# Tuning an antibody Fv against a bacterial DUF4375 domain-containing protein

Target sequence: MTEIERNDYFYVCSLIEYIARETKNHRGYIVECIGQEGIENLLYDAEVNHCLSFEQVCDEVVEVYKIKEGKFDTISECQYDVPSFLDIGKLYSIMIEDCAKEGNEAEELIKIFTSFISDEISDFNTDLYYQNPDYIECSYKEGQLLA

Starting Fv, heavy and light variable domains: VH: QVQLPESGPRLVKPSETLSLTCSVSGELIEESFNLWTWIRQHPGKGLEWIGNISRKGRTTYSPSLKTRLTISIDTSKNQFYLRLNSATAADTAVYYCARQGYEIDDELGFVPFLDVWGQGTTVTVSS VL: DIVMTQSPLSLPVTPGEPASISCRSSQSLVVGDGLSYLDWYLQKPGQSPQLLIYLDSIRASGVPDRFSGSGSGTYFTLKISRVEAEDVGVYYCMQTLTLRLTFGQGTKVEIK

Modelled complex:
Amino acid sequence: MTEIERNDYFYVCSLIEYIARETKNHRGYIVECIGQEGIENLLYDAEVNHCLSFEQVCDEVVEVYKIKEGKFDTISECQYDVPSFLDIGKLYSIMIEDCAKEGNEAEELIKIFTSFISDEISDFNTDLYYQNPDYIECSYKEGQLLA
Amino acid sequence: QVQLPESGPRLVKPSETLSLTCSVSGELIEESFNLWTWIRQHPGKGLEWIGNISRKGRTTYSPSLKTRLTISIDTSKNQFYLRLNSATAADTAVYYCARQGYEIDDELGFVPFLDVWGQGTTVTVSS
Amino acid sequence: DIVMTQSPLSLPVTPGEPASISCRSSQSLVVGDGLSYLDWYLQKPGQSPQLLIYLDSIRASGVPDRFSGSGSGTYFTLKISRVEAEDVGVYYCMQTLTLRLTFGQGTKVEIK
């Protein structure tokens, strides 16, 4: 994956996290609403859409893909520092680059976000150190959190 | 450091096509998330945004010029171009190329601005 | 498109005194946290424009702190606390809320 492709994925992963926080949804649900073609369109548009606010793009995506308000909120009562949505987007973009076969990065994005790992990454109020990218990536590859 | 020299004919006859080139140095367009922008300034007047282009060729155009305007890119030459068809005296201006760069803010995300400008080139449209 | 209106269009100044330029947008430029997608550019005589302020109040690198910006979503002010001779030129506001960028008409600042 080239450096500019990493920026496209960084942007889209950050957008998914932003939307999920705003709508109080599991990130898997957001990605399922958008779908494969929608994700590919967002990746293609990233070089233009990054010039708009995340709020503007979020409002459009929510309306287009009919994303409904949910109740999954791991932030409001968190006792630990909550990473920025950009920090989380960066984490996902690194996982996609490391885990995807060449040419399958968009499919891997969907696979990661719809796996168990996205809920674990979102569990900010825990002493489990998900901020270690290696631990998170290895847990994803194993299919469960490592001991 | 990034530089954006403009070039092209300084005199264009009415009804002909105004064509300009921006040569980018210090950065590769093919590897850039930035947008590449044309802006003009009529004699004694303010700045007017014309349009921009991304490395993938995605364009946004000023509505007032859209029907006559083409912005294009050649990443192998690291250049982008302005074509304005059916030129009139009203197109006489200094033409600038500019980079729409950005900073990343932890709360807002990407924050765009026009951070690098060319020196400008004067184009006169007259008989 | 968003219309940007500057006032005054011409501003004669005396060095050492304060100066203030206003800019009004046809719609709110506010995005989250009360900041607005509004830039200020300075074009000194014979030069290309240069970025002065972005996000209505953040100074670009190398810009002296005598320049400050503020705004309320549709009304924005650039202030120079003590004008210096090098501050002459034309000041432009520009909105970055939409993909189609728009400038104000410019304010020409010149020494009396």

The site is mostly helical. Acidic D8, D45 and E47 lie among nonpolar and aromatic residues such as I4, F10, Y11, V48, C51 and F54. Antibody residues carry the prefix H: or L: and are numbered sequentially along each chain; unprefixed residues belong to the target. All structures and binding outcomes here are computed, not measured.

## H:S54M and H:G109S

In the starting design, H:S54 in CDR-H2 rests against E47 and hydrogen bonds to it, while H:G109 in CDR-H3 grazes F54, F85 and L86. Replacing them with methionine and serine is predicted to impair binding severely.

The candidate cannot be placed on the target with confidence. Methionine lacks the hydroxyl that suits E47, and serine may crowd the glycine position, but their effects cannot be separated.

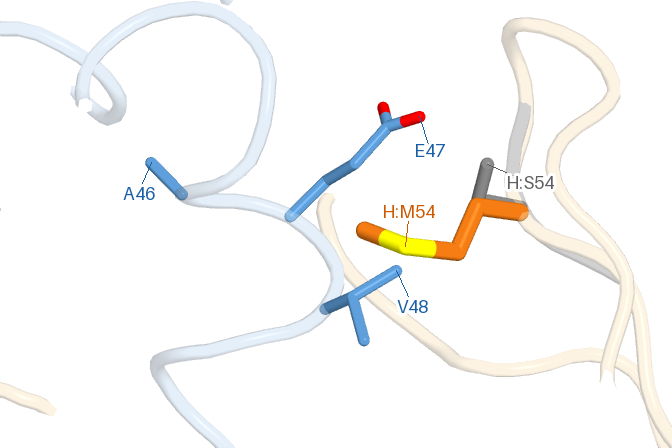
H:S54M, laid onto the earlier design's pose near A46, E47 and V48, with the old side chain gray, the new one orange and target residues blue. Here and below, any dashes link polar atoms that lie close in one sampled model; the discussion ignores those that don't recur across predictions.

## H:R58F

H:R58 in CDR-H2 lies against Y44 and V48 and forms a salt bridge with D45. With phenylalanine here, predicted affinity falls.

The ring keeps only the V48 contact. Nearby, H:K56 loses its salt bridge with D8 and gains a hydrogen bond to the Y44 backbone. The likely cost is leaving D45 without its positive partner.

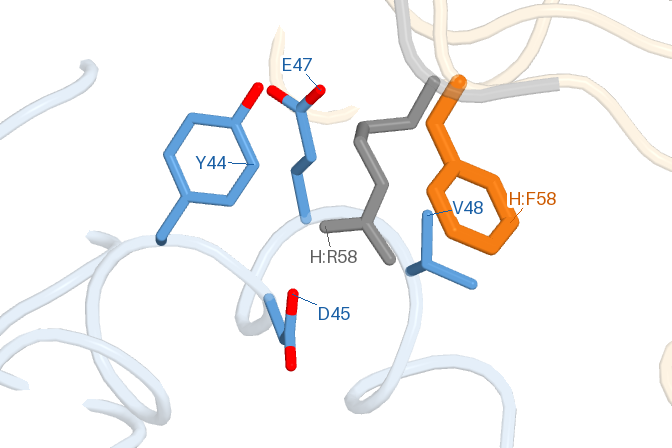
H:R58F beside Y44, D45, E47 and V48.

## H:D105T and L:V31G

H:D105 in CDR-H3 only brushes L86, and L:V31 in CDR-L1 sits against S53. The predicted effect of substituting threonine and glycine is strongly negative.

Threonine remains marginal, glycine nearly loses S53, and H:K56 loses a backbone hydrogen bond with E47. Removing the valine side chain may cost packing and loosen CDR-L1, though either substitution could be responsible.

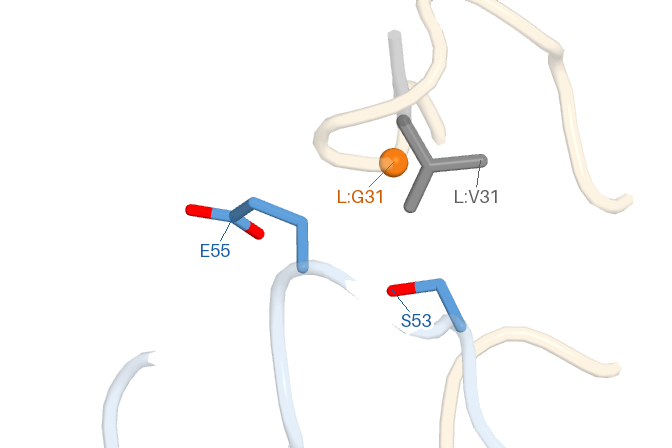
L:V31G beside S53 and E55.

## H:G109D and H:F110H

H:G109 makes only glancing contacts, but its neighbor H:F110 nestles among F10, Y11, H50 and F54. Aspartate and histidine at these positions are expected to hurt greatly.

No reliable model of the complex emerges. A charge and a smaller, more polar ring probably suit this aromatic patch poorly, although their separate contributions are unknown.

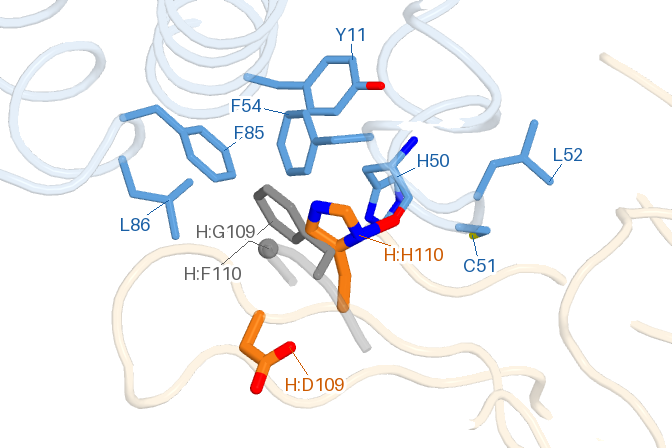
H:F110H and H:G109D near Y11, H50, F54, F85 and L86.

## H:E31F

H:E31 in CDR-H1 is just within reach of I4. Changing it to phenylalanine leaves predicted affinity about the same.

The ring also merely skims I4, so its hydrophobic surface apparently finds little to cover.

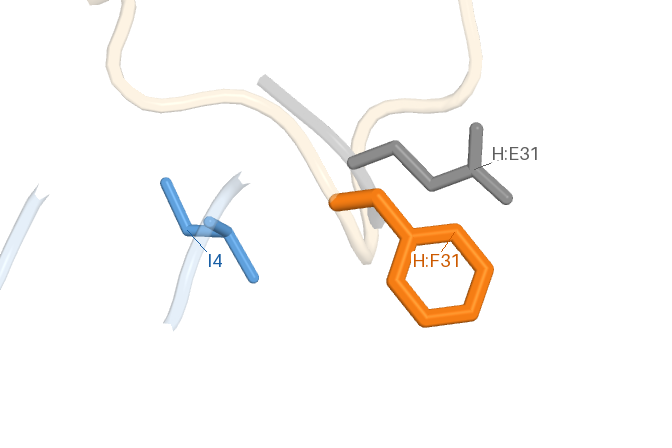
H:E31F near I4.

## H:G109F

Here H:G109, lightly touching F54, F85 and L86, is replaced on its own. Phenylalanine is predicted to weaken binding sharply.

The ring makes only faint contact with H50, and H:K56 loses both its D8 salt bridge and its backbone hydrogen bond with E47. Glycine may allow a loop shape or close approach that side chains obstruct. That would also fit the serine and aspartate candidates, though both carry another substitution.

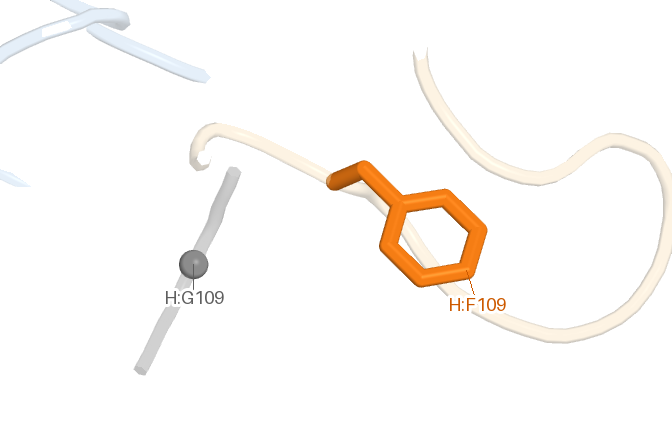
H:G109F, with the old binder laid onto the new pose and no target residue close enough to draw.

## H:E107L

H:E107 in CDR-H3 has a fleeting contact with F85. A leucine in its place has essentially no predicted effect.

Leucine engages F85 no more closely, suggesting that the position is too peripheral for a nonpolar side chain to help.

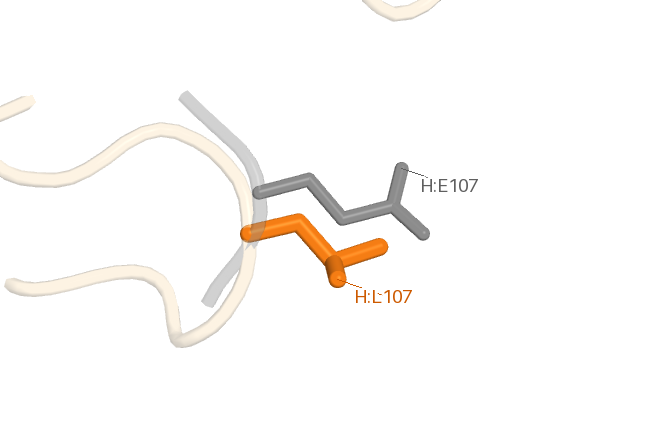
H:E107L, with no target residue close enough to draw.

## H:E31Q

H:E31, at the fringe of I4, now becomes its uncharged counterpart, glutamine. Predicted binding is largely unchanged.

The contact stays slight. Acidic, amide and aromatic side chains all fare alike, so this position seems to contribute little.

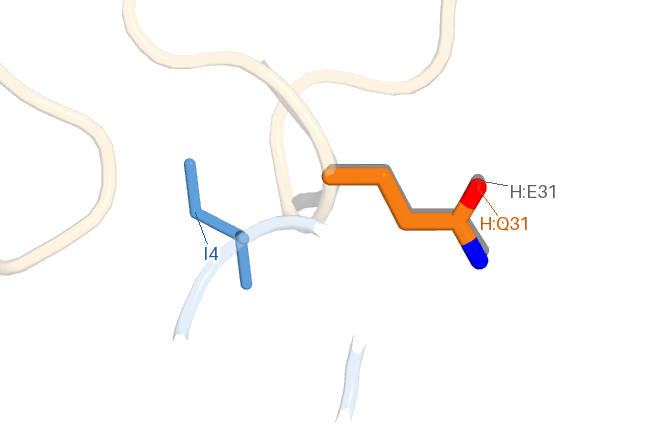
H:E31Q near I4.

## H:R58K

Lysine replaces H:R58, the partner of Y44, D45 and V48. The predicted effect is neutral.

Lysine keeps the D45 salt bridge and V48 contact but gives up Y44, whose backbone now hydrogen bonds to H:K56. Phenylalanine makes the same exchange at Y44 without pairing with D45, so positive charge is probably what matters. The starting sequence remains the best design so far.

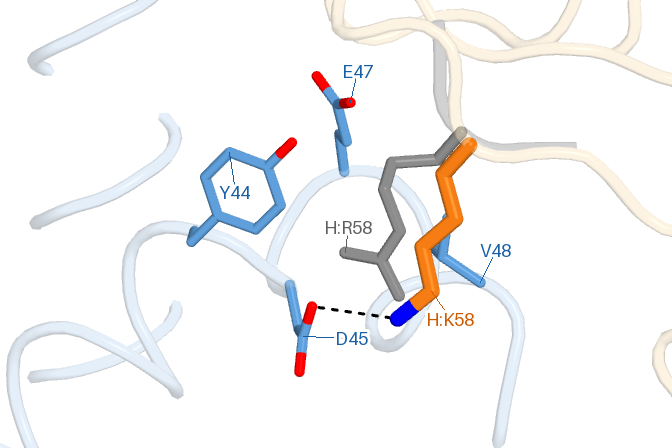
H:R58K beside Y44, D45, E47 and V48.

## H:F33W

H:F33 in CDR-H1 is surrounded by I4, N7, A46, E47 and H50. Enlarging it to tryptophan is predicted to improve binding.

Tryptophan keeps those contacts, reaches Y11 and hydrogen bonds to D8, while H:R55 and H:K56 lose their salt bridges with D8. The broader ring and its NH donor appear to outweigh that loss. This candidate becomes the best design so far.

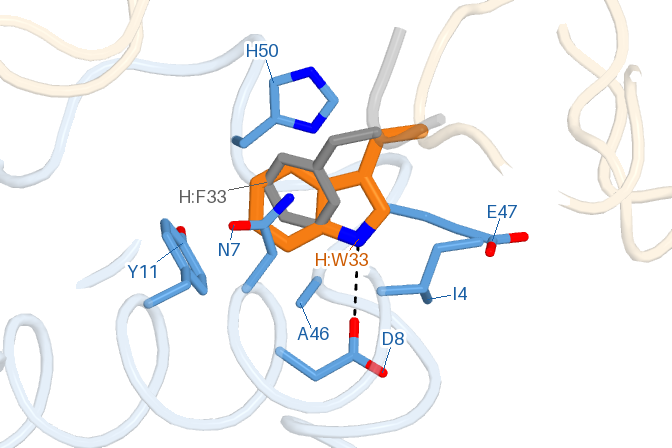
H:F33W among I4, N7, D8, Y11, A46, E47 and H50.

## H:D105I and H:L108V

In the H:F33W background, H:D105 grazes L86, and H:L108, also in CDR-H3, has no lasting target contact. With isoleucine and valine substituted, predicted affinity rises.

Isoleucine still only brushes L86, and valine skims F54 and F85. The unchanged H:D106 gains a hydrogen bond to S84, although it also approaches the like-charged D87. The new side chains touch too little to explain the gain directly; together they may reposition the loop. Both substitutions join H:F33W in the best design so far.

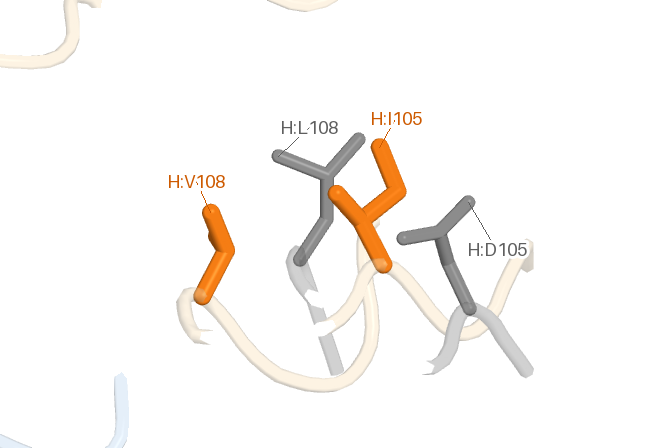
H:L108V and H:D105I, with no target residue close enough to draw.

## H:F110W and L:L99I

H:F110 occupies the patch formed by F10, Y11, H50 and F54, while L:L99 in CDR-L3 covers V48 and L52. Tryptophan and isoleucine leave predicted affinity near that of the best design so far.

Tryptophan adds L86 to the existing contacts, whereas isoleucine keeps L52 but loses V48. The changes may offset each other, or both may be neutral. Neither is retained.

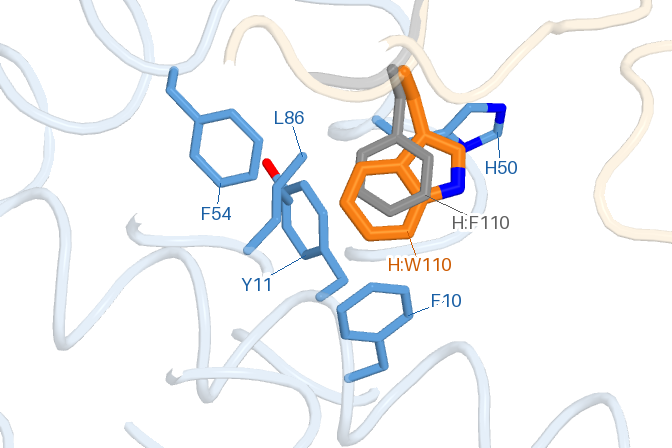
H:F110W among F10, Y11, H50, F54 and L86.

## L:V31L and L:G32S

In the best design so far, L:V31 touches S53 and E55, and the backbone of L:G32 hydrogen bonds to E55. Leucine and serine at these CDR-L1 positions make no appreciable difference to predicted binding.

Leucine trades S53 for Q56, and serine keeps the backbone bond while adding another hydrogen bond to E55. Such a bond may gain little if it simply replaces one to water. The pair is not carried forward.

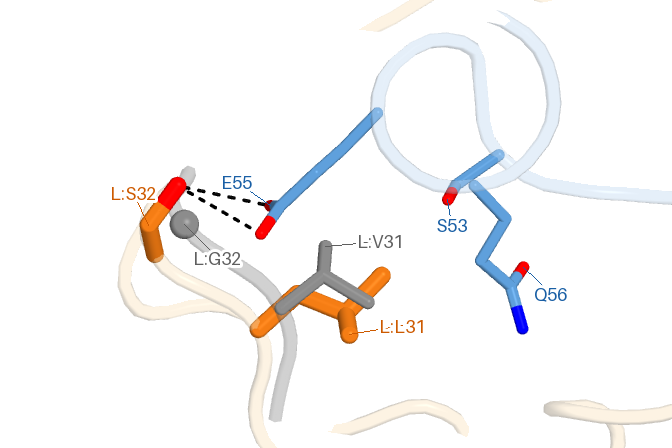
L:V31L and L:G32S beside S53, E55 and Q56.

## H:L35Y and L:L97R

H:L35 in CDR-H1 rests on C51, while L:L97 in CDR-L3 lies against Q56 and makes a backbone hydrogen bond with it. Introducing tyrosine and arginine is predicted to weaken binding.

Both keep those contacts, and tyrosine adds a hydrogen bond to the E47 backbone. However, H:W33 shifts from I4 toward D8, H:S54 loses its packing against E47, and H:K56 trades its backbone hydrogen bond with E47 for a bond to the Y44 backbone. The bulkier tyrosine may displace its neighbors, but arginine could also contribute. Both are set aside.

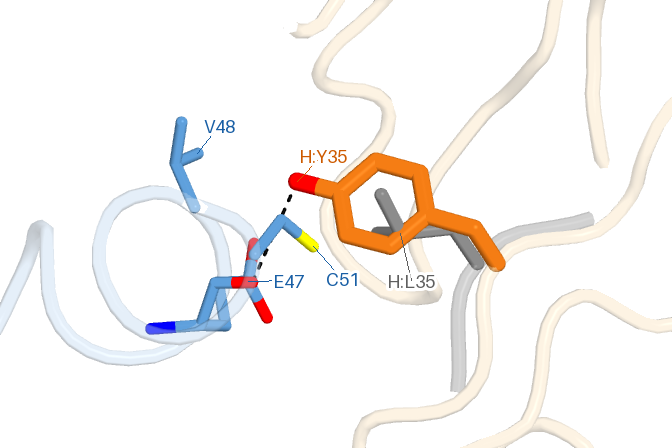
H:L35Y beside E47, V48 and C51.

## What the target asks of a binder

The best design overall carries H:F33W, H:D105I and H:L108V. It has a confidently modelled interface and is predicted to bind much more strongly than the starting Fv.

Final sequence: VH: QVQLPESGPRLVKPSETLSLTCSVSGELIEESWNLWTWIRQHPGKGLEWIGNISRKGRTTYSPSLKTRLTISIDTSKNQFYLRLNSATAADTAVYYCARQGYEIIDEVGFVPFLDVWGQGTTVTVSS VL: DIVMTQSPLSLPVTPGEPASISCRSSQSLVVGDGLSYLDWYLQKPGQSPQLLIYLDSIRASGVPDRFSGSGSGTYFTLKISRVEAEDVGVYYCMQTLTLRLTFGQGTKVEIK

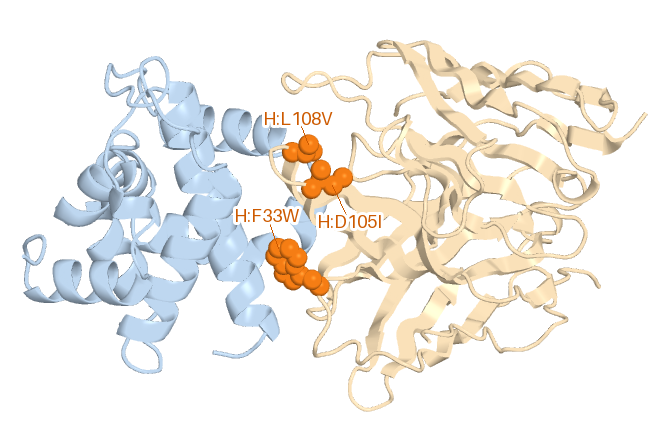
The final complex, with the target pale blue, the binder pale orange and side chains that differ from the start shown as orange spheres.

The predictions favor large aromatic side chains at the main packing positions: tryptophan at H:33, spanning I4, Y11 and H50 while bonding to D8, and phenylalanine or possibly tryptophan at H:110, against F10, Y11, H50 and F54. They also favor arginine or lysine at H:58 opposite D45, and the pairing of H:I105 with H:V108.

In the preferred model, H:S54, H:R55 and H:K56 surround E47 with polar and basic groups. H:L35 and H:P112 cover C51, L:L99 covers V48 and L52, and light-chain backbone groups bond to E55 and Q56.

The predictions argue against replacing H:G109 or removing the charge at H:58. Paired substitutions suggest, less certainly, avoiding bulk at H:54 and H:35, a polar ring at H:110 and glycine at L:31. Added hydrophobic surface at the peripheral H:31 and H:107 brings no predicted benefit.